Student: The target is holo-[acyl-carrier-protein] synthase from a candidate division Zixibacteria bacterium: MNEENLQSSFFEKNVSLGVDIESIERFKEMISRFKRSTLKRIYTETELKYCFSKINPAPSLAARFAFKEAAFKALSPLGERIYHRQVEINNSSSGAPQARFVSEELNSKYLLKVTLSHSRHDAIAFVAAIKRDDS

The starting nanobody, numbered sequentially, is: QVQLVESGGGLVQSGDSLRLSCTASGRISSLYSVGWYRQAPGKRRELVADIFSNGIKYYADSVKGRFTISRDNTKDTVYLQMNSLKPEDTAVYYCNALDLRRFKDYWGKGTQVTVSS

All structures and binding changes here are computed predictions, not measurements.

Binder Phe103 rests against target Arg26, Phe27, Met30 and Phe34. Is my colleague right that Phe103Val should weaken binding?

Tutor: No, it is predicted to bind more strongly, and this mutant becomes the parent. Valine contacts target Glu29, Met30, Arg33 and Phe34, while binder Tyr32, Leu98 and Leu100 gain packing. The surrounding interface may settle more snugly.

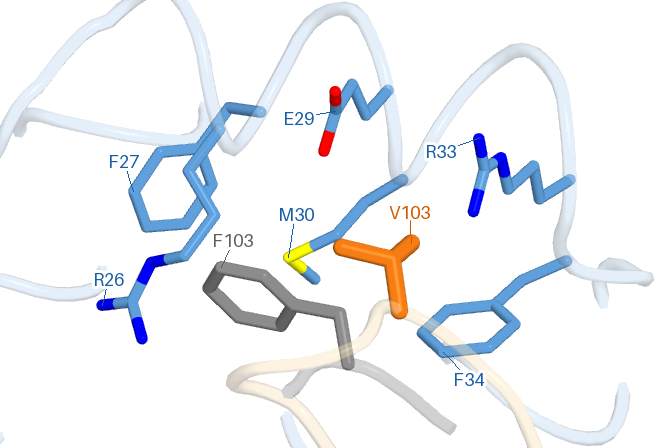
Phe103Val, with the old side chain gray, the new one orange, and target residues including Met30 and Phe34 blue. Here and below, any dashes link polar atoms that lie close in one sampled model; a bond that most other predictions lack is treated as absent in the text.

Student: Is it a worse binder after Val103Asn replaces that valine against target Met30 and Phe34?

Tutor: Yes, predicted binding is worse, so valine stays. Asparagine hydrogen-bonds to the backbone of target Arg26 but loses Glu29 and Phe34. A small polar amide probably suits this greasy patch poorly.

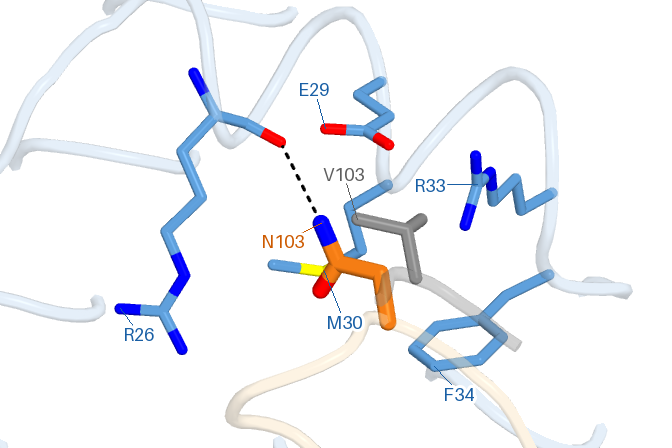
Val103Asn near target Arg26, Met30 and Phe34.

Student: Binder Leu98 lies against target Phe34, Thr38 and Arg41. Would Leu98Asp make the binder better?

Tutor: Probably not; it looks far worse. No reliable binding arrangement emerges, so the new contacts are unknown. Losing leucine's hydrophobic packing is a plausible cause.

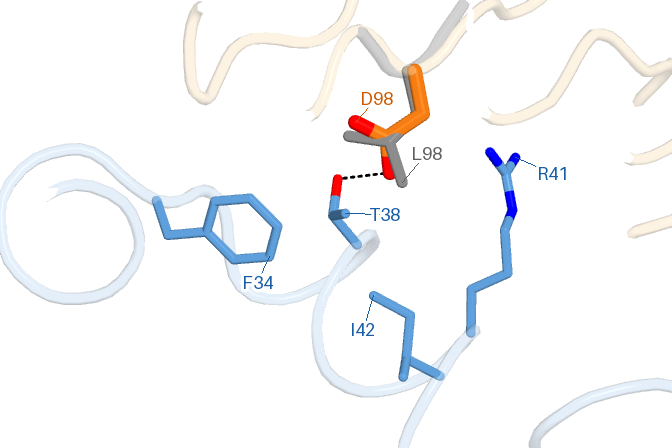
Leu98Asp with target Phe34, Thr38 and Arg41.

Student: Binder Tyr32 touches target Ile42, Phe65 and His84, hydrogen-bonding to the histidine. In deciding what to keep, should we expect Tyr32Arg to bind worse?

Tutor: Yes, far worse than the parent in the prediction. Arginine forms a salt bridge with target Glu69 but approaches positively charged Arg26, and binder Leu98 loses packing. Repulsion and the missing ring contacts probably outweigh the bridge.

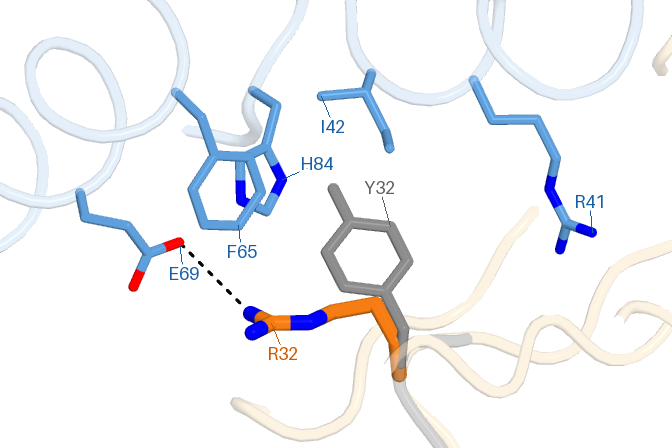
Tyr32Arg among target Ile42, Phe65, Glu69 and His84.

Student: Binder Ser33 hydrogen-bonds to target Arg41. True or false: Ser33Ala would boost predicted affinity.

Tutor: True, computed affinity rises, and alanine is carried forward. It only grazes target Arg41, so the hydrogen bond seems dispensable. The contacts don't explain the gain.

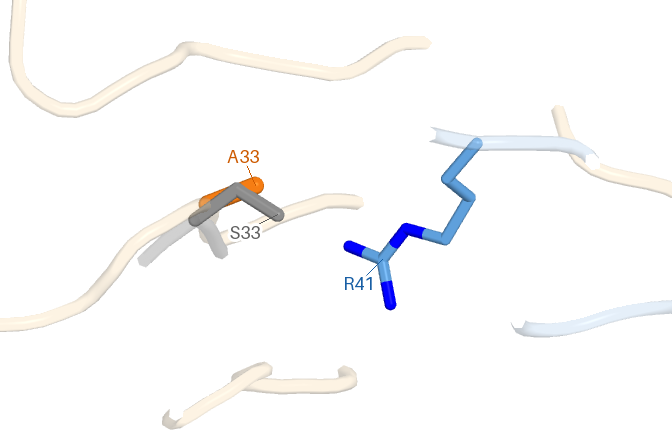
Ser33Ala beside target Arg41.

Student: Binder Asp99 just brushes target Phe34. My colleague expects Asp99Tyr to bind more poorly. Do you agree?

Tutor: Yes, the prediction supports your colleague, so aspartate stays. Tyrosine finds no lasting contact, and a backbone hydrogen bond to target Arg33 shifts from binder Arg102 to Val103. The bulky ring may disturb the loop.

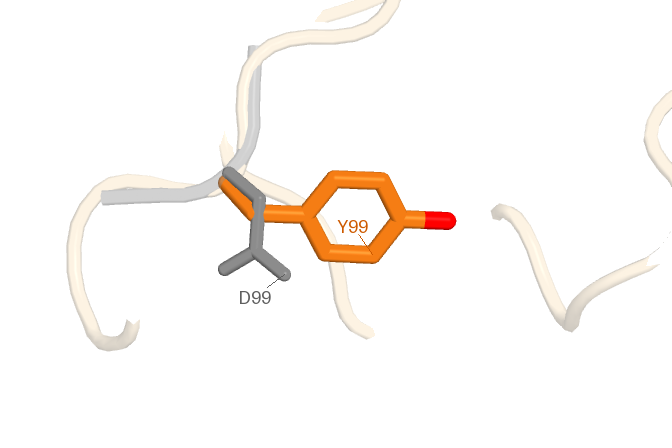
Asp99Tyr, with no target residue close enough to draw.

Student: Binder Phe52 leans on target Tyr83. Is binding worse after Phe52Trp?

Tutor: Yes, modelled binding is much worse. Tryptophan merely skims target Arg41, Tyr83 and His84, and binder Leu100 loses target Ile42. The larger ring probably cannot seat as phenylalanine does.

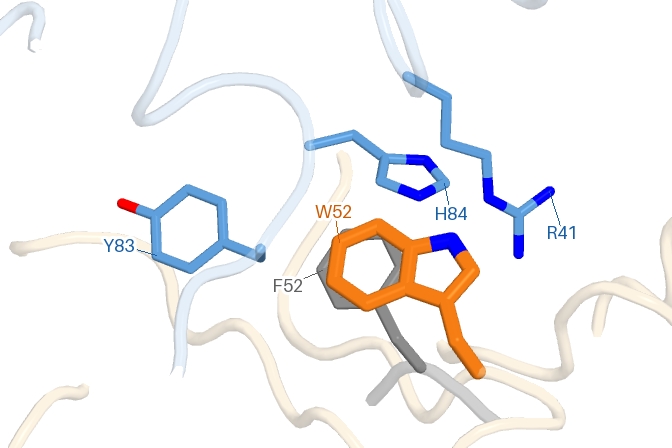
Phe52Trp near target Arg41, Tyr83 and His84.

Student: Would Leu98Gln help, replacing the leucine against target Phe34, Thr38 and Arg41?

Tutor: Probably not; it looks far worse, with no dependable placement on the target. Since neutral glutamine suffers as aspartate does, the likely problem is lost hydrophobic packing rather than charge alone.

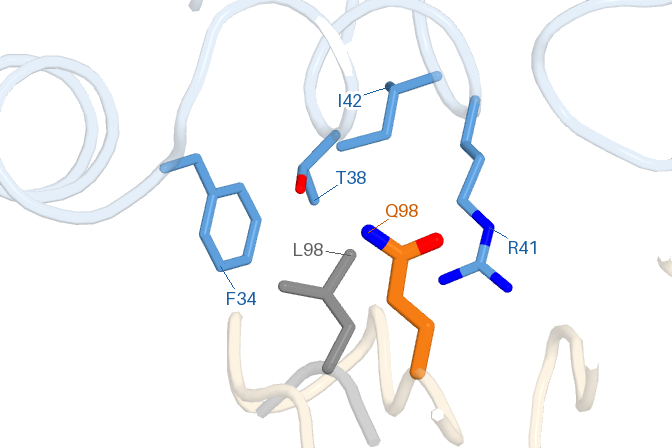
Leu98Gln with target Phe34, Thr38 and Arg41.

Student: Binder Ile56 contacts target Arg81, Ile82 and Tyr83, while binder Asp99 grazes target Phe34. Should Ile56Ala with Asp99Ser bind worse?

Tutor: No, it is predicted to bind about as well as the parent, which stays. Alanine retains only target Tyr83, and serine still grazes Phe34. Both positions seem to tolerate small residues, at least together.

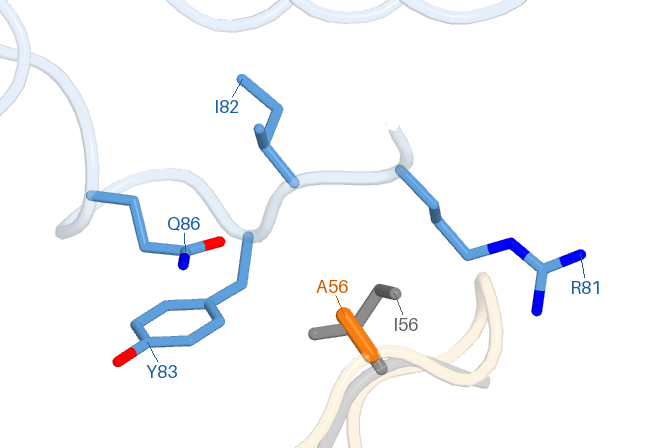
Ile56Ala beside target Arg81, Ile82 and Tyr83.

Student: Binder Asn54 touches target Phe72 and makes a backbone hydrogen bond to Arg81; binder Asp105 scarcely reaches target Phe34 and Thr38. True or false: Asn54Thr with Asp105Glu would raise predicted affinity.

Tutor: True, computed affinity goes up, and both substitutions join the parent. Threonine preserves asparagine's contacts, glutamate packs against and hydrogen-bonds to target Thr38, and binder Leu100's backbone bonds to target Arg26. Glutamate's longer reach may help, but neither substitution can be credited alone.

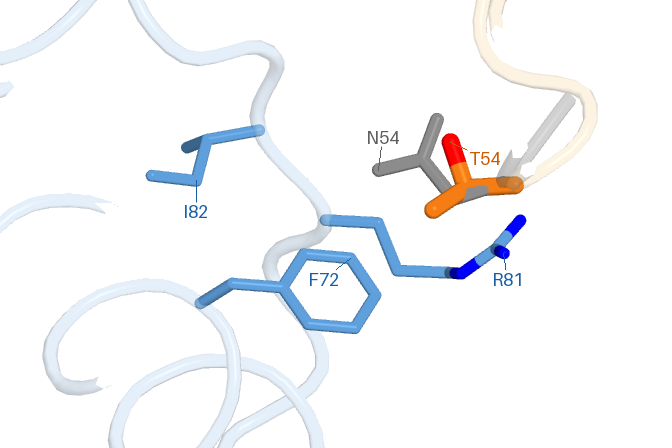
Asn54Thr near target Phe72, Arg81 and Ile82.

Student: Binder Lys104 sits near target Arg33, another positive charge. Should Lys104Val bind more poorly, as my colleague thinks?

Tutor: No, predicted binding is comparable, and lysine stays. Valine removes the like-charge pairing and lightly touches target Phe34, suggesting that the repulsion costs little.

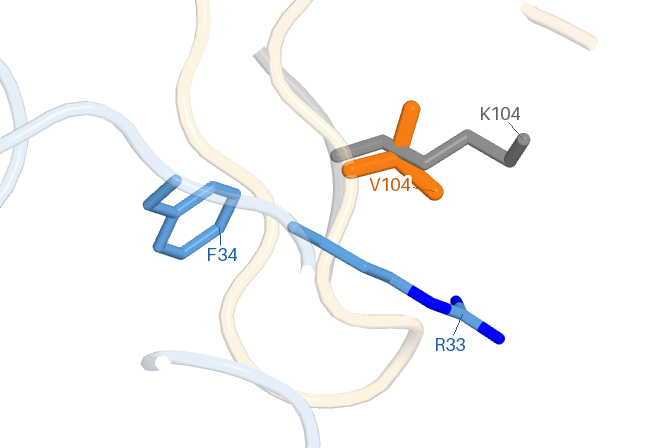
Lys104Val beside target Arg33 and Phe34.

Student: Binder Val34 brushes target Arg41, and binder Glu105 packs against and bonds to target Thr38. Is binding worse after Val34Ile with Glu105Gln?

Tutor: No, modelled binding is about the same, so the parent stands. Isoleucine remains peripheral, and glutamine keeps the hydrogen bond, which apparently needs no negative charge.

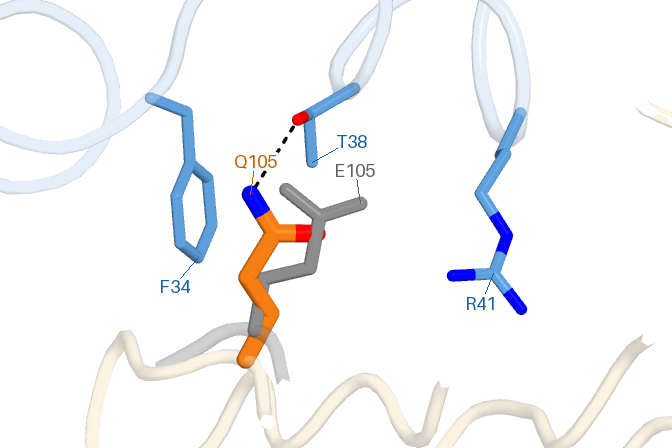
Glu105Gln near target Phe34, Thr38 and Arg41.

Student: Binder Arg101 hardly contacts target Arg26. Would Arg101Asp improve the binder?

Tutor: Probably not; it looks unchanged, and arginine stays. Aspartate does form a salt bridge with target Arg26, but the cost of shedding water may offset the attraction.

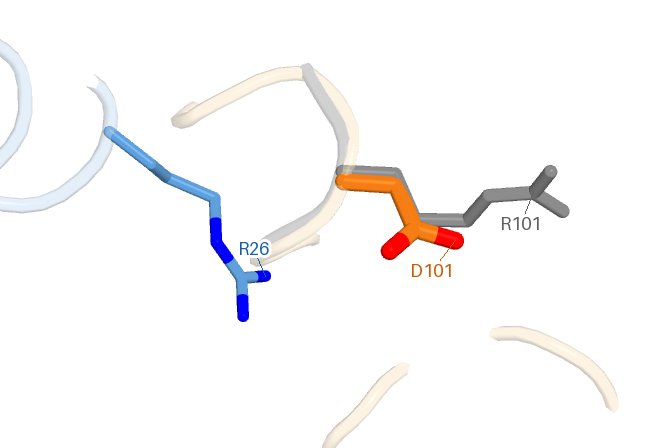
Arg101Asp beside target Arg26.

Student: Binder Asp50 forms a salt bridge with target Arg41, and binder Asn96 hydrogen-bonds to the same arginine. Should we expect Asp50Gly with Asn96Arg to bind worse?

Tutor: Yes, it is predicted to be far worse than the parent. Glycine makes no stable contact, while the new arginine bonds to target Thr38 but brings positive charge near Arg41. Swapping attraction for repulsion probably hurts, though the substitutions' effects cannot be separated.

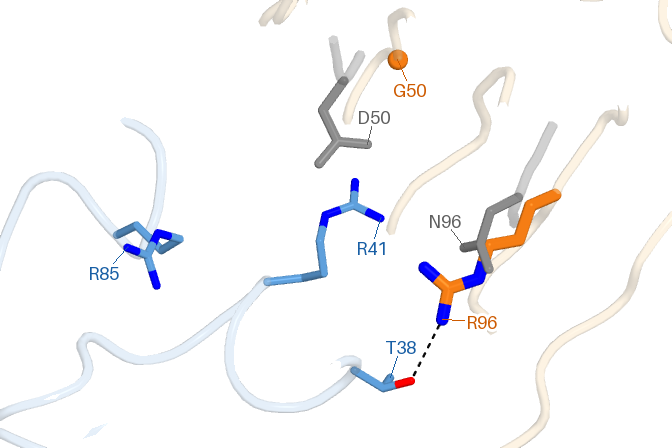
Asp50Gly and Asn96Arg with target Thr38, Arg41 and Arg85.

Student: Binder Val103 contacts target Glu29, Met30, Arg33 and Phe34. True or false: Val103Tyr would boost predicted affinity.

Tutor: False; computed affinity stays level, and valine remains. Tyrosine trades target Phe34 for Arg26 and loses a backbone hydrogen bond to Arg33. Since a ring is tolerated, valine's earlier advantage is probably not simply its size.

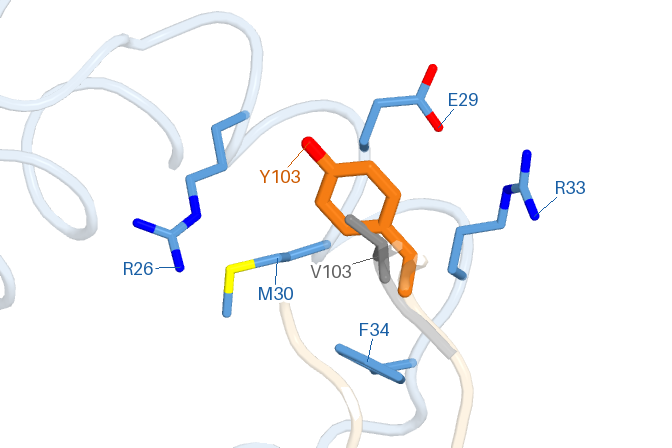
Val103Tyr among target Arg26, Glu29, Met30 and Arg33.

Student: Binder Tyr32 rests on target Ile42 and His84, hydrogen-bonding to the latter. My colleague expects Tyr32Phe to weaken binding. What is your opinion?

Tutor: Predicted binding is comparable, so tyrosine stays. Phenylalanine nestles against target Ile42, Phe65 and His84 without that bond. Taken with the arginine mutant, this suggests the ring matters more than the hydroxyl.

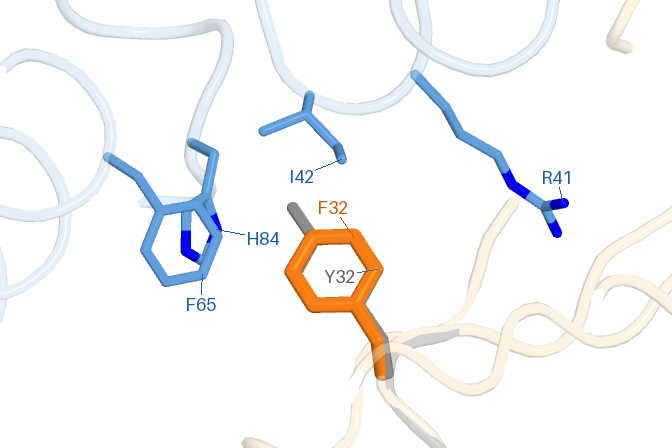
Tyr32Phe among target Ile42, Phe65 and His84.

Student: Which design comes out best overall?

Tutor: The one carrying Ser33Ala, Asn54Thr, Phe103Val and Asp105Glu. It has a confidently modelled interface and is predicted to bind far better than the start: QVQLVESGGGLVQSGDSLRLSCTASGRISSLYAVGWYRQAPGKRRELVADIFSTGIKYYADSVKGRFTISRDNTKDTVYLQMNSLKPEDTAVYYCNALDLRRVKEYWGKGTQVTVSS

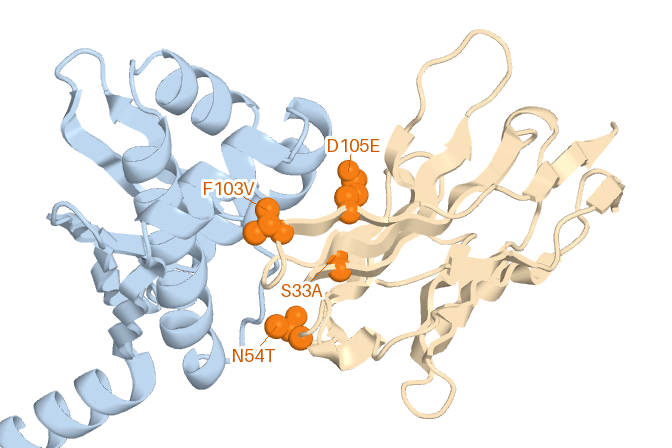
The final complex, with the target pale blue, the binder pale orange and the substituted side chains as orange spheres.

Student: What does this target want from a binder?

Tutor: The predictions favor hydrophobic packing around target Met30, Phe34, Ile42 and Phe65, supplied by binder leucines at 98 and 100, an aromatic ring at 32, and valine or tyrosine at 103. They also favor acidic Asp50 and polar Asn96 as partners for target Arg41, with alanine nearby at binder position 33.

Binder Phe52 suits target Tyr83, and the binder pair Thr54 and Glu105 suits target Phe72 and Thr38, respectively. Binder positions 56, 101 and 104 look more forgiving.

The predictions disfavor polar replacements at binder position 98, asparagine at 103, arginine at 32, tryptophan at 52 and tyrosine at 99, as well as removing target Arg41's acidic partner while placing a positive charge beside it.